Antibody Fv variants against a cyclophilin-like domain-containing protein

The target was a cyclophilin-like domain-containing protein from Actinomycetes.

Target sequence: MGTAIRFRNVHTFIDVTIDEDNPTVRSLIDQLPLTNLNFADNAGLEKLVRLPHKLTIAGSPASGIHPGDLICFTPWNSIAFWYDPAGYKPNKKLVHLGRYRATMTQLEQITAAPVTAEVLTA

Starting Fv, with heavy (HC) and light (LC) chains each numbered sequentially: VH: QVQLVQSGAEVKKPGASVKVSCKASGYTFTDSFLHWVRQAPGQGLEWMGRIHPGDGVAKYAPRLQDRVTMTRDTSTSTVYMELSSLRSEDTAVYYCARLVSTTRNYRDVWGQGTTVTVSS VL: DVVMTQSPLSLPVTLGQPASISCKSSQSLEQYLFGNLLNWFQQRPGQSPRRLIYKASDRDSGVPDRFSGSGSGTDFTLKISRVEAEDVGVYYCMQLQQLPRTFGQGTRLEIK

Predicted complex (target, then binder):
């Protein structure tokens, strides 16, 4: 049940708890570890990176967005840590991947150097 | 309902500092950025910065970053904006605001404003 | 910084007539998911600002349908189809594409 993905760089890490089993999150896990992920801030709302390999989308439910969500935006093959805004309605282009807790300091630091994403399992 | 209630008017001399408070209620204080915006008499709105109340991390407008400090107290659900080395140009109404860009369901909320007068 | 330029700065209007306010940004305000990150605010005399329009064209809750926003990229317009006495005030656009947030200079709407 408690699969987690660690996103880390030389400054910090953010752990994402996988709380949904969908084809997209399974596809992401199958690609890990990923290195040299360069997250960037978008509009003061999210920290986003485009993934090097396509995620499987078919069969995954549409998602809304809330702060603390890791979300895939399917047209860009990207994942993002959303931290502002809240309450976006479900959209077919969005897939929920997991939940995270991070300070704004961690979110700023995650964009400051290349990130490695890896599975954390017992 | 969501409310932002600010401290009362202030009169200051040049070179002094002012600290304005903004008490939030009606929502989870630590989940949303609070912004400060000021308005000089007869002038437009100027964004001063924002703070995330969860960890107290703030970002300031470059023009003001050397003189402005934003803090919060989670036990009282209150944010503070302190402006130092006051000049007559700092005479303005100072607003705190919860500014939300992306959805109808989360409306912007503004404080009532705090008049700060800097006079020699 | 993104520069926001409003025109006109002063807008006298006859009651019941349309009004149109332009806002231009020095950079595109398009964001891939939410469209254009441009909000319009109304400030009535002696009051705090109030959001009218978000995402360039979406009316906020409780805003009359005589207010409409349009435009994309760098050129945006707020329209009032039939001006009423309660519409007197100053109107501001604000960009949310980046920090610092920046406002237009304001457009003062008055009944002539």
């Amino acid at each position: 049940m408690g699969t987690a993905i660690r996103f880390r760089n030389v400054h910090t890490f953010i752990d994402v708890t996988i709380d949904e089993d969908n084809p997209t999150v399974r596809s992401l896990i199958d690609q890990l570890p990923l290195t040299n992920l360069n997250f960037a801030d978008n509009a003061g709302l999210e920290k986003l990176v485009r993934l090097p390999h396509k995620l499987t989308i078919a069969g995954s439910p549409a998602s809304g967005i809330h702060p603390g969500d890791l979300i895939c935006f399917t047209p860009w093959n990207s994942i993002a840590f959303w931290y502002d805004p809240a309450g976006y309605k479900p959209n077919k282009k969005l897939v929920h991947l997991g939940r995270y807790r991070a300070t704004m300091t961690q979110l700023e630091q995650i964009t400051a150097a290349p990130v490695t994403a890896e599975v954390l399992t017992a | 309902q969501v409310q932002l209630v600010q401290s009362g008017a202030e009169v200051k001399k040049p070179g002094a500092s002012v600290k304005v408070s903004c008490k939030a209620s009606g929502y989870t204080f630590t989940d949303s950025f609070l912004h400060w915006v000021r308005q000089a008499p007869g002038q437009g709105l100027e964004w001063m910065g924002r703070i995330h109340p969860g960890d107290g991390v703030a970002k300031y407008a470059p023009r003001l970053q050397d003189r402005v400090t934003m803090t919060r107290d989670t036990s009282t659900s209150t944010v503070y904006m302190e402006l130092s080395s006051l000049r007559s140009e700092d005479t303005a109404v100072y607003y705190c605001a919860r500014l939300v860009s992306t959805t109808r369901n989360y409306r912007d909320v503004w404080g009532q404003g705090t008049t700060v007068t800097v006079s020699s | 910084d993104v520069v926001m330029t409003q025109s006109p700065l002063s807008l006298p209007v006859t009651l019941g007539q349309p009004a149109s306010i332009s806002c231009k940004s020095s950079q595109s305000l398009e964001q891939y998911l939410f469209g254009n990150l441009l909000n319009w605010f109304q400030q009535r005399p002696g009051q705090s600002p109030r959001r009218l329009i978000y995402k360039a064209s979406d009316r906020d809750s409780g805003v009359p349908d005589r207010f409409s926003g349009s435009g994309s990229g760098t050129d945006f317009t707020l329209k009032i189809s039939r001006v009423e006495a309660e519409d007197v005030g100053v109107y501001y656009c604000m960009q949310l594409q980046q920090l610092p947030r920046t406002f237009g200079q304001g457009t003062r709407l008055e009944i002539k």

All structures and binding effects were computed rather than measured.

(1) HC Y106F, in CDR-H3, was predicted to be neutral relative to the starting Fv, which remained the reference. The tyrosine had packed against target loop residue A86, whereas phenylalanine lay against P85. LC F34 picked up A86, while it and LC L33 lost contact with target Y88. The tyrosine hydroxyl appeared dispensable.

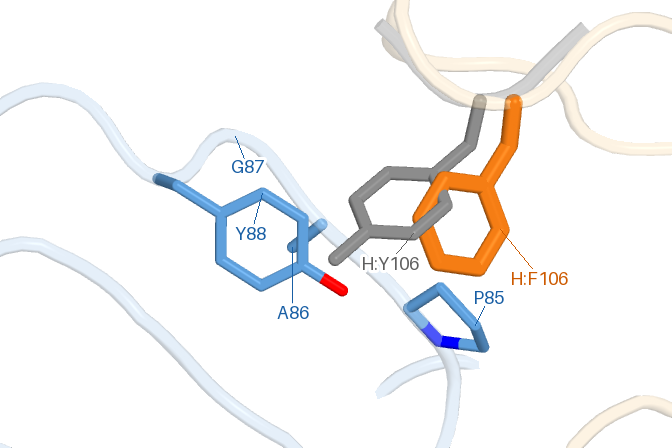
HC Y106F, with the old side chain in gray, the new one in orange and target P85, A86, G87 and Y88 in blue. Here and below, any dashes link polar atoms that lie close in one sampled model; the text goes by what most predictions agree on, which may be fewer bonds.

(2) With HC R50Y, in CDR-H2, predicted affinity fell. The arginine had only grazed target G44 and Y83. The variant could not be placed reliably on the target, so its contacts offered no explanation, and arginine was retained.

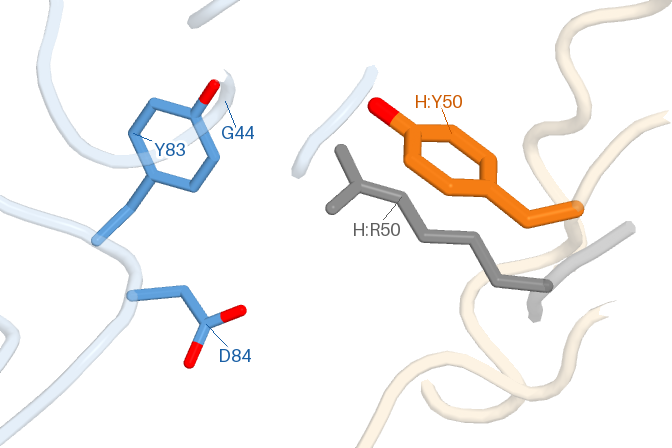
HC R50Y with target G44, Y83 and D84.

(3) HC D55W, in CDR-H2, was predicted to be strongly deleterious and was not kept. The aspartate had rested against target T103 and M104 and hydrogen-bonded to the M104 backbone. No dependable binding geometry emerged for the variant. A small carboxylate suits the exposed backbone amides at the start of a helix, and a bulky indole probably could neither fit there nor accept that bond.

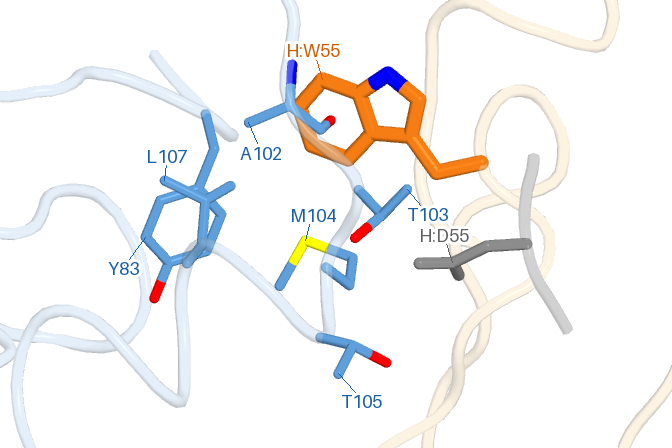
HC D55W beside target T103, M104, T105 and neighboring residues.

(4) HC T102I, in CDR-H3, left predicted affinity essentially unchanged. Threonine had made marginal contact with target L45 and P85, and the more hydrophobic isoleucine packed against L45. LC Q31 gained a hydrogen bond to target N42, but LC L33 lost contact with target Y88. These changes may have offset one another, and the reference stood.

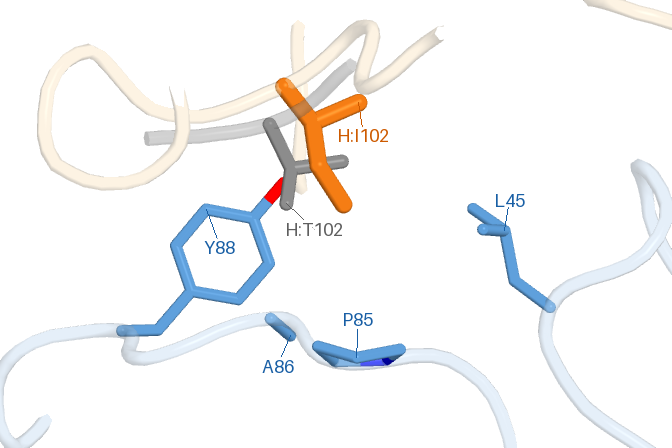
HC T102I with target L45, P85, A86 and Y88.

(5) The HC R50K variant was a poorer predicted binder and was set aside. Lysine preserved the positive charge of the arginine near target G44 and Y83, yet its modelled complex was too uncertain to interpret. Charge alone therefore seemed insufficient to replace arginine.

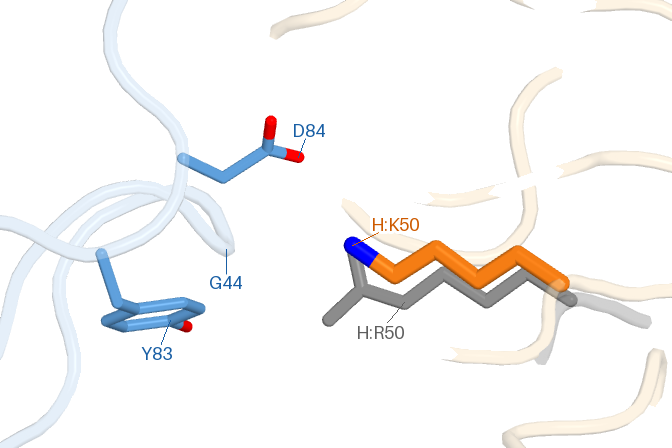
HC R50K alongside target G44, Y83 and D84.

(6) The predicted effect of HC R50W was negligible, and arginine again stayed. Tryptophan kept a faint contact with target G44 but not Y83, and HC F33 lost its packing against target D84. Since a large uncharged ring was tolerated, neither bulk nor lost charge readily accounted for the tyrosine result.

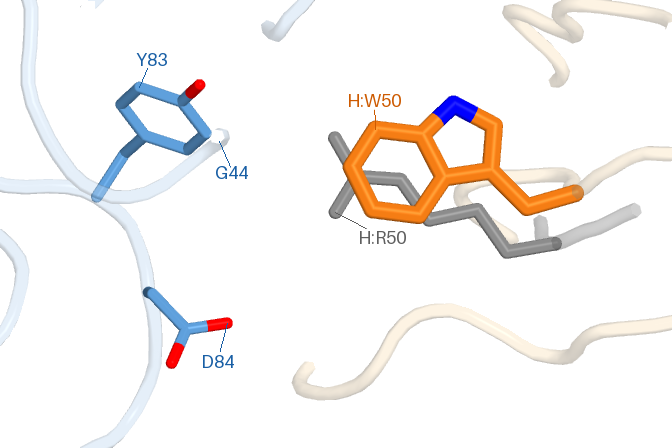
HC R50W shown with target G44, Y83 and D84.

(7) LC R101N, in CDR-L3, was predicted to be neutral and was not carried forward. Arginine had only brushed target A43, and the shorter asparagine made no persistent contact with the target. This side chain apparently contributed little in the starting Fv.

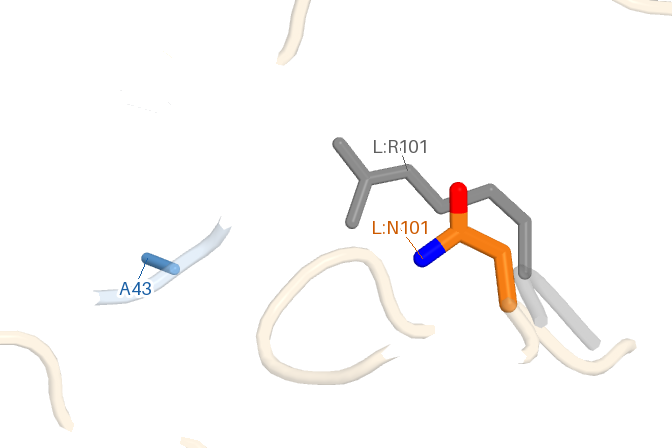
LC R101N with target A43.

(8) With LC L33I, in CDR-L1, predicted affinity rose, and the variant became the reference. Leucine had occupied a hydrophobic patch formed by target F73, W82, Y88 and L94. Isoleucine kept these contacts, reached target I65 and hydrogen-bonded to Y88 through its own backbone, while HC T103 gained contact with target G87. As the side chains are isomers, the benefit probably came from shape, with branching nearer the backbone seating the loop better.

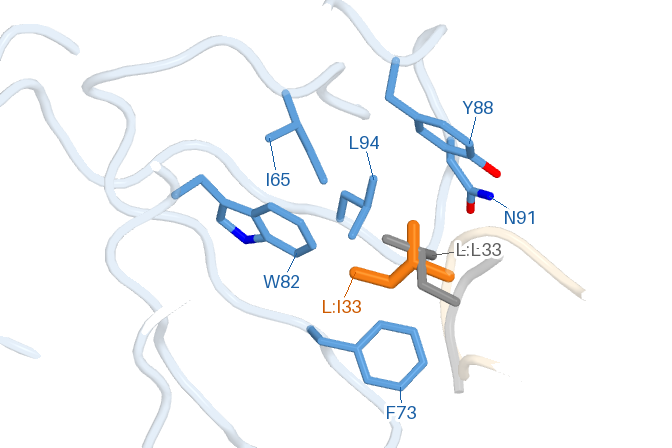
LC L33I among target I65, F73, W82, Y88, N91 and L94.

(9) HC V57F, in CDR-H2, was predicted to be beneficial and was added to the reference. Valine had contacted target helix residues M104 and T105, whereas phenylalanine spanned M104 and E108. HC Y106 gained contact with target P85, and HC K59 lost a salt bridge to E108. Broader coverage of the helix by the ring plausibly outweighed that loss.

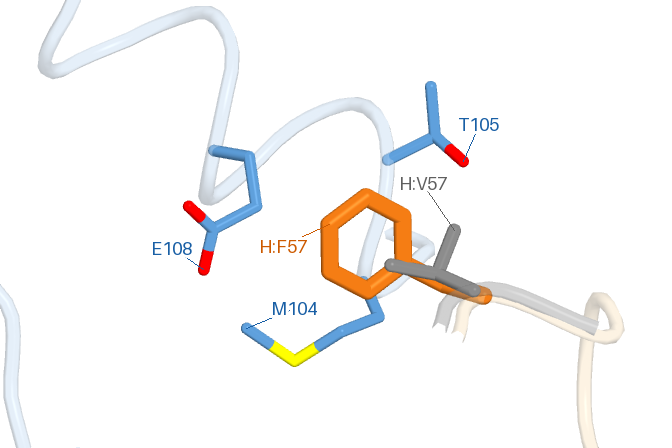
HC V57F beside target M104, T105 and E108.

(10) HC F33A, in CDR-H1, gave a far poorer predicted binder. Phenylalanine had packed against target Y83, D84 and M104, bridging a loop and the helix, while alanine scarcely reached D84. Removing the ring probably left a gap between these surfaces, and phenylalanine was retained.

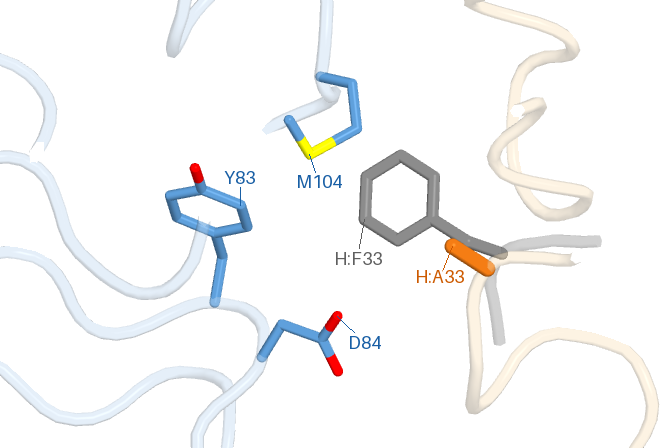
HC F33A with target Y83, D84 and M104.

(11) For HC R50I/LC F34I, in CDR-H2 and CDR-L1, the predicted effect was negative, and neither substitution was kept. HC I50 lacked the arginine's glancing contacts with target G44, Y83 and D84. LC I34 still met target L45, W82 and Y88, but no longer A86. Also lost were the packing of HC F33 against target D84, that of LC I33 against target W82, and a hydrogen bond from LC R101 to the target A43 backbone. The decline could not be assigned to either substitution alone.

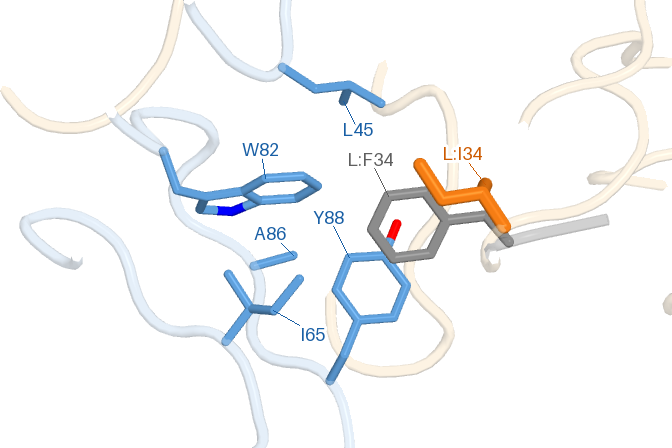
LC F34I among target L45, I65, W82, A86 and Y88.

(12) Predicted affinity held steady with LC Y32F, in CDR-L1, and the reference was unchanged. The ring stayed against target F73 and W76 but lost its hydrogen bond and packing with E46. Other contacts shifted both ways: LC I33 exchanged target W82 for N91, for example, and LC Q31 met target A43 as LC R101 lost its bond there. Aromatic packing seemed to matter more than the hydroxyl.

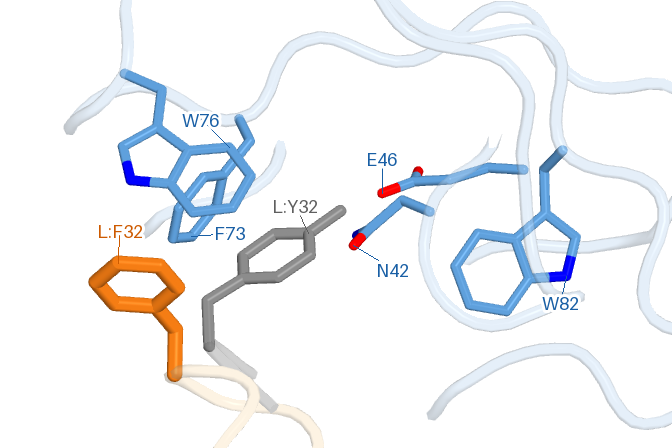
LC Y32F with target N42, E46, F73, W76 and W82.

(13) HC F57G was predicted to be deleterious, so phenylalanine stayed. The ring had covered target M104 and E108, whereas glycine hardly reached M104. HC D55 lost its hydrogen bonds to target T105, and HC Y106 lost target P85, although LC Y32 gained target L48. Besides removing packing surface, glycine may have loosened the loop that positioned HC D55.

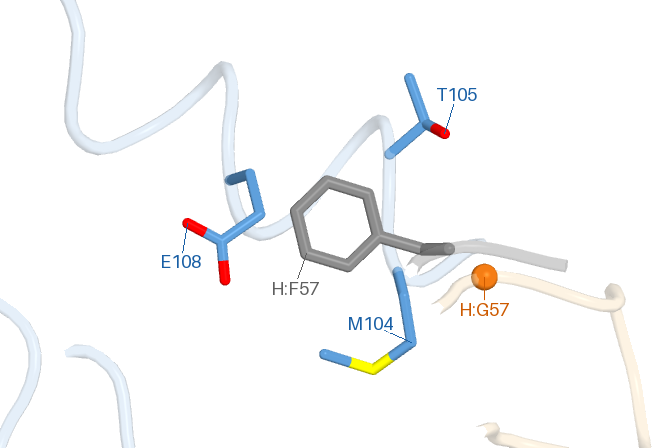
HC F57G alongside target M104, T105 and E108.

(14) LC L99F, in CDR-L3, produced a better predicted binder, which became the reference. Leucine had made no lasting target contact, but phenylalanine packed against target G44, while HC Y106 lost contact with target P85. Glycine leaves its backbone accessible, and the longer, flat side chain was probably better able to lie against it.

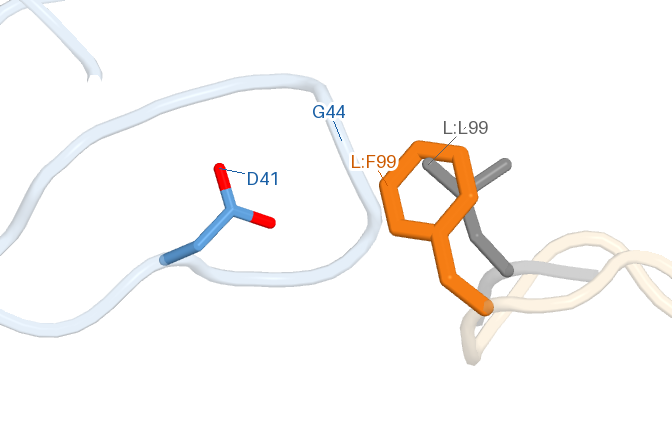
LC L99F with target D41 and G44.

(15) HC S32H/T102V, in CDR-H1 and CDR-H3, had a positive predicted effect, and both substitutions were kept. Histidine packed against target P85, where serine had made no stable contact. Valine packed against target L45, replacing the threonine's faint contacts with P85 and A86. HC F33 shifted from target D84 to P85, and the LC I33 backbone regained its bond to target Y88. HC R50 lost a hydrogen bond to the target G44 backbone and a salt bridge to D84, both present in the preceding reference. Added packing may have outweighed these polar losses, but neither substitution was tested alone.

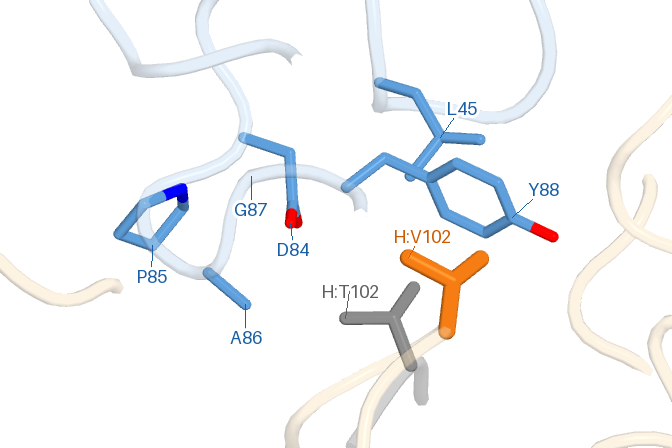
HC T102V with target L45 and loop residues D84 to Y88.

The best design overall combined HC S32H/V57F/T102V with LC L33I/L99F. It was a far better predicted binder than the starting Fv, and its interface was modelled with confidence.

Final Fv: VH: QVQLVQSGAEVKKPGASVKVSCKASGYTFTDHFLHWVRQAPGQGLEWMGRIHPGDGFAKYAPRLQDRVTMTRDTSTSTVYMELSSLRSEDTAVYYCARLVSVTRNYRDVWGQGTTVTVSS VL: DVVMTQSPLSLPVTLGQPASISCKSSQSLEQYIFGNLLNWFQQRPGQSPRRLIYKASDRDSGVPDRFSGSGSGTDFTLKISRVEAEDVGVYYCMQLQQFPRTFGQGTRLEIK

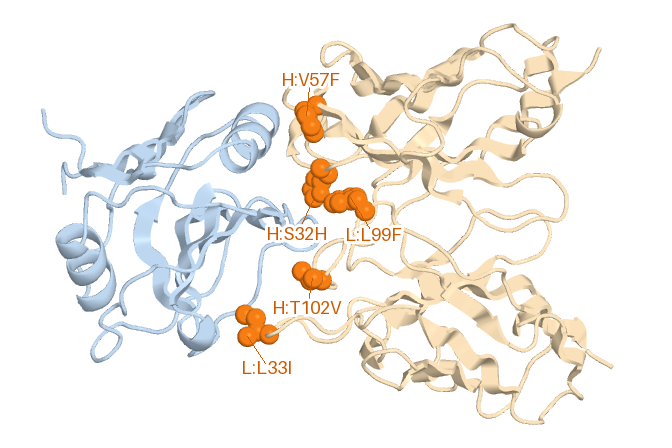
The whole final complex, with the target in pale blue, the Fv in pale orange and side chains that differ from the start as orange spheres.

Taken together, the predictions favored closely fitted hydrophobic and aromatic side chains around a small polar anchor. At target M104 and its surroundings, they favored phenylalanine at HC 33 and HC 57, with aspartate at HC 55 bonding to the M104 and T105 backbone. On the hydrophobic surface around target F73, W82 and Y88, they favored isoleucine over leucine at LC 33. It was flanked by LC 32, where tyrosine and phenylalanine served about equally, and by LC F34, which was never varied alone. Phenylalanine was preferred at LC 99, against target G44, and HC H32 and V102 were favored as a pair, against target P85 and L45.

The predictions argued most strongly against shrinking HC F33 to alanine or replacing HC D55 with tryptophan. They also disfavored glycine at HC 57, the HC R50I/LC F34I pair, and tyrosine or lysine at HC 50, where arginine and tryptophan were comparable for reasons the contacts left unclear.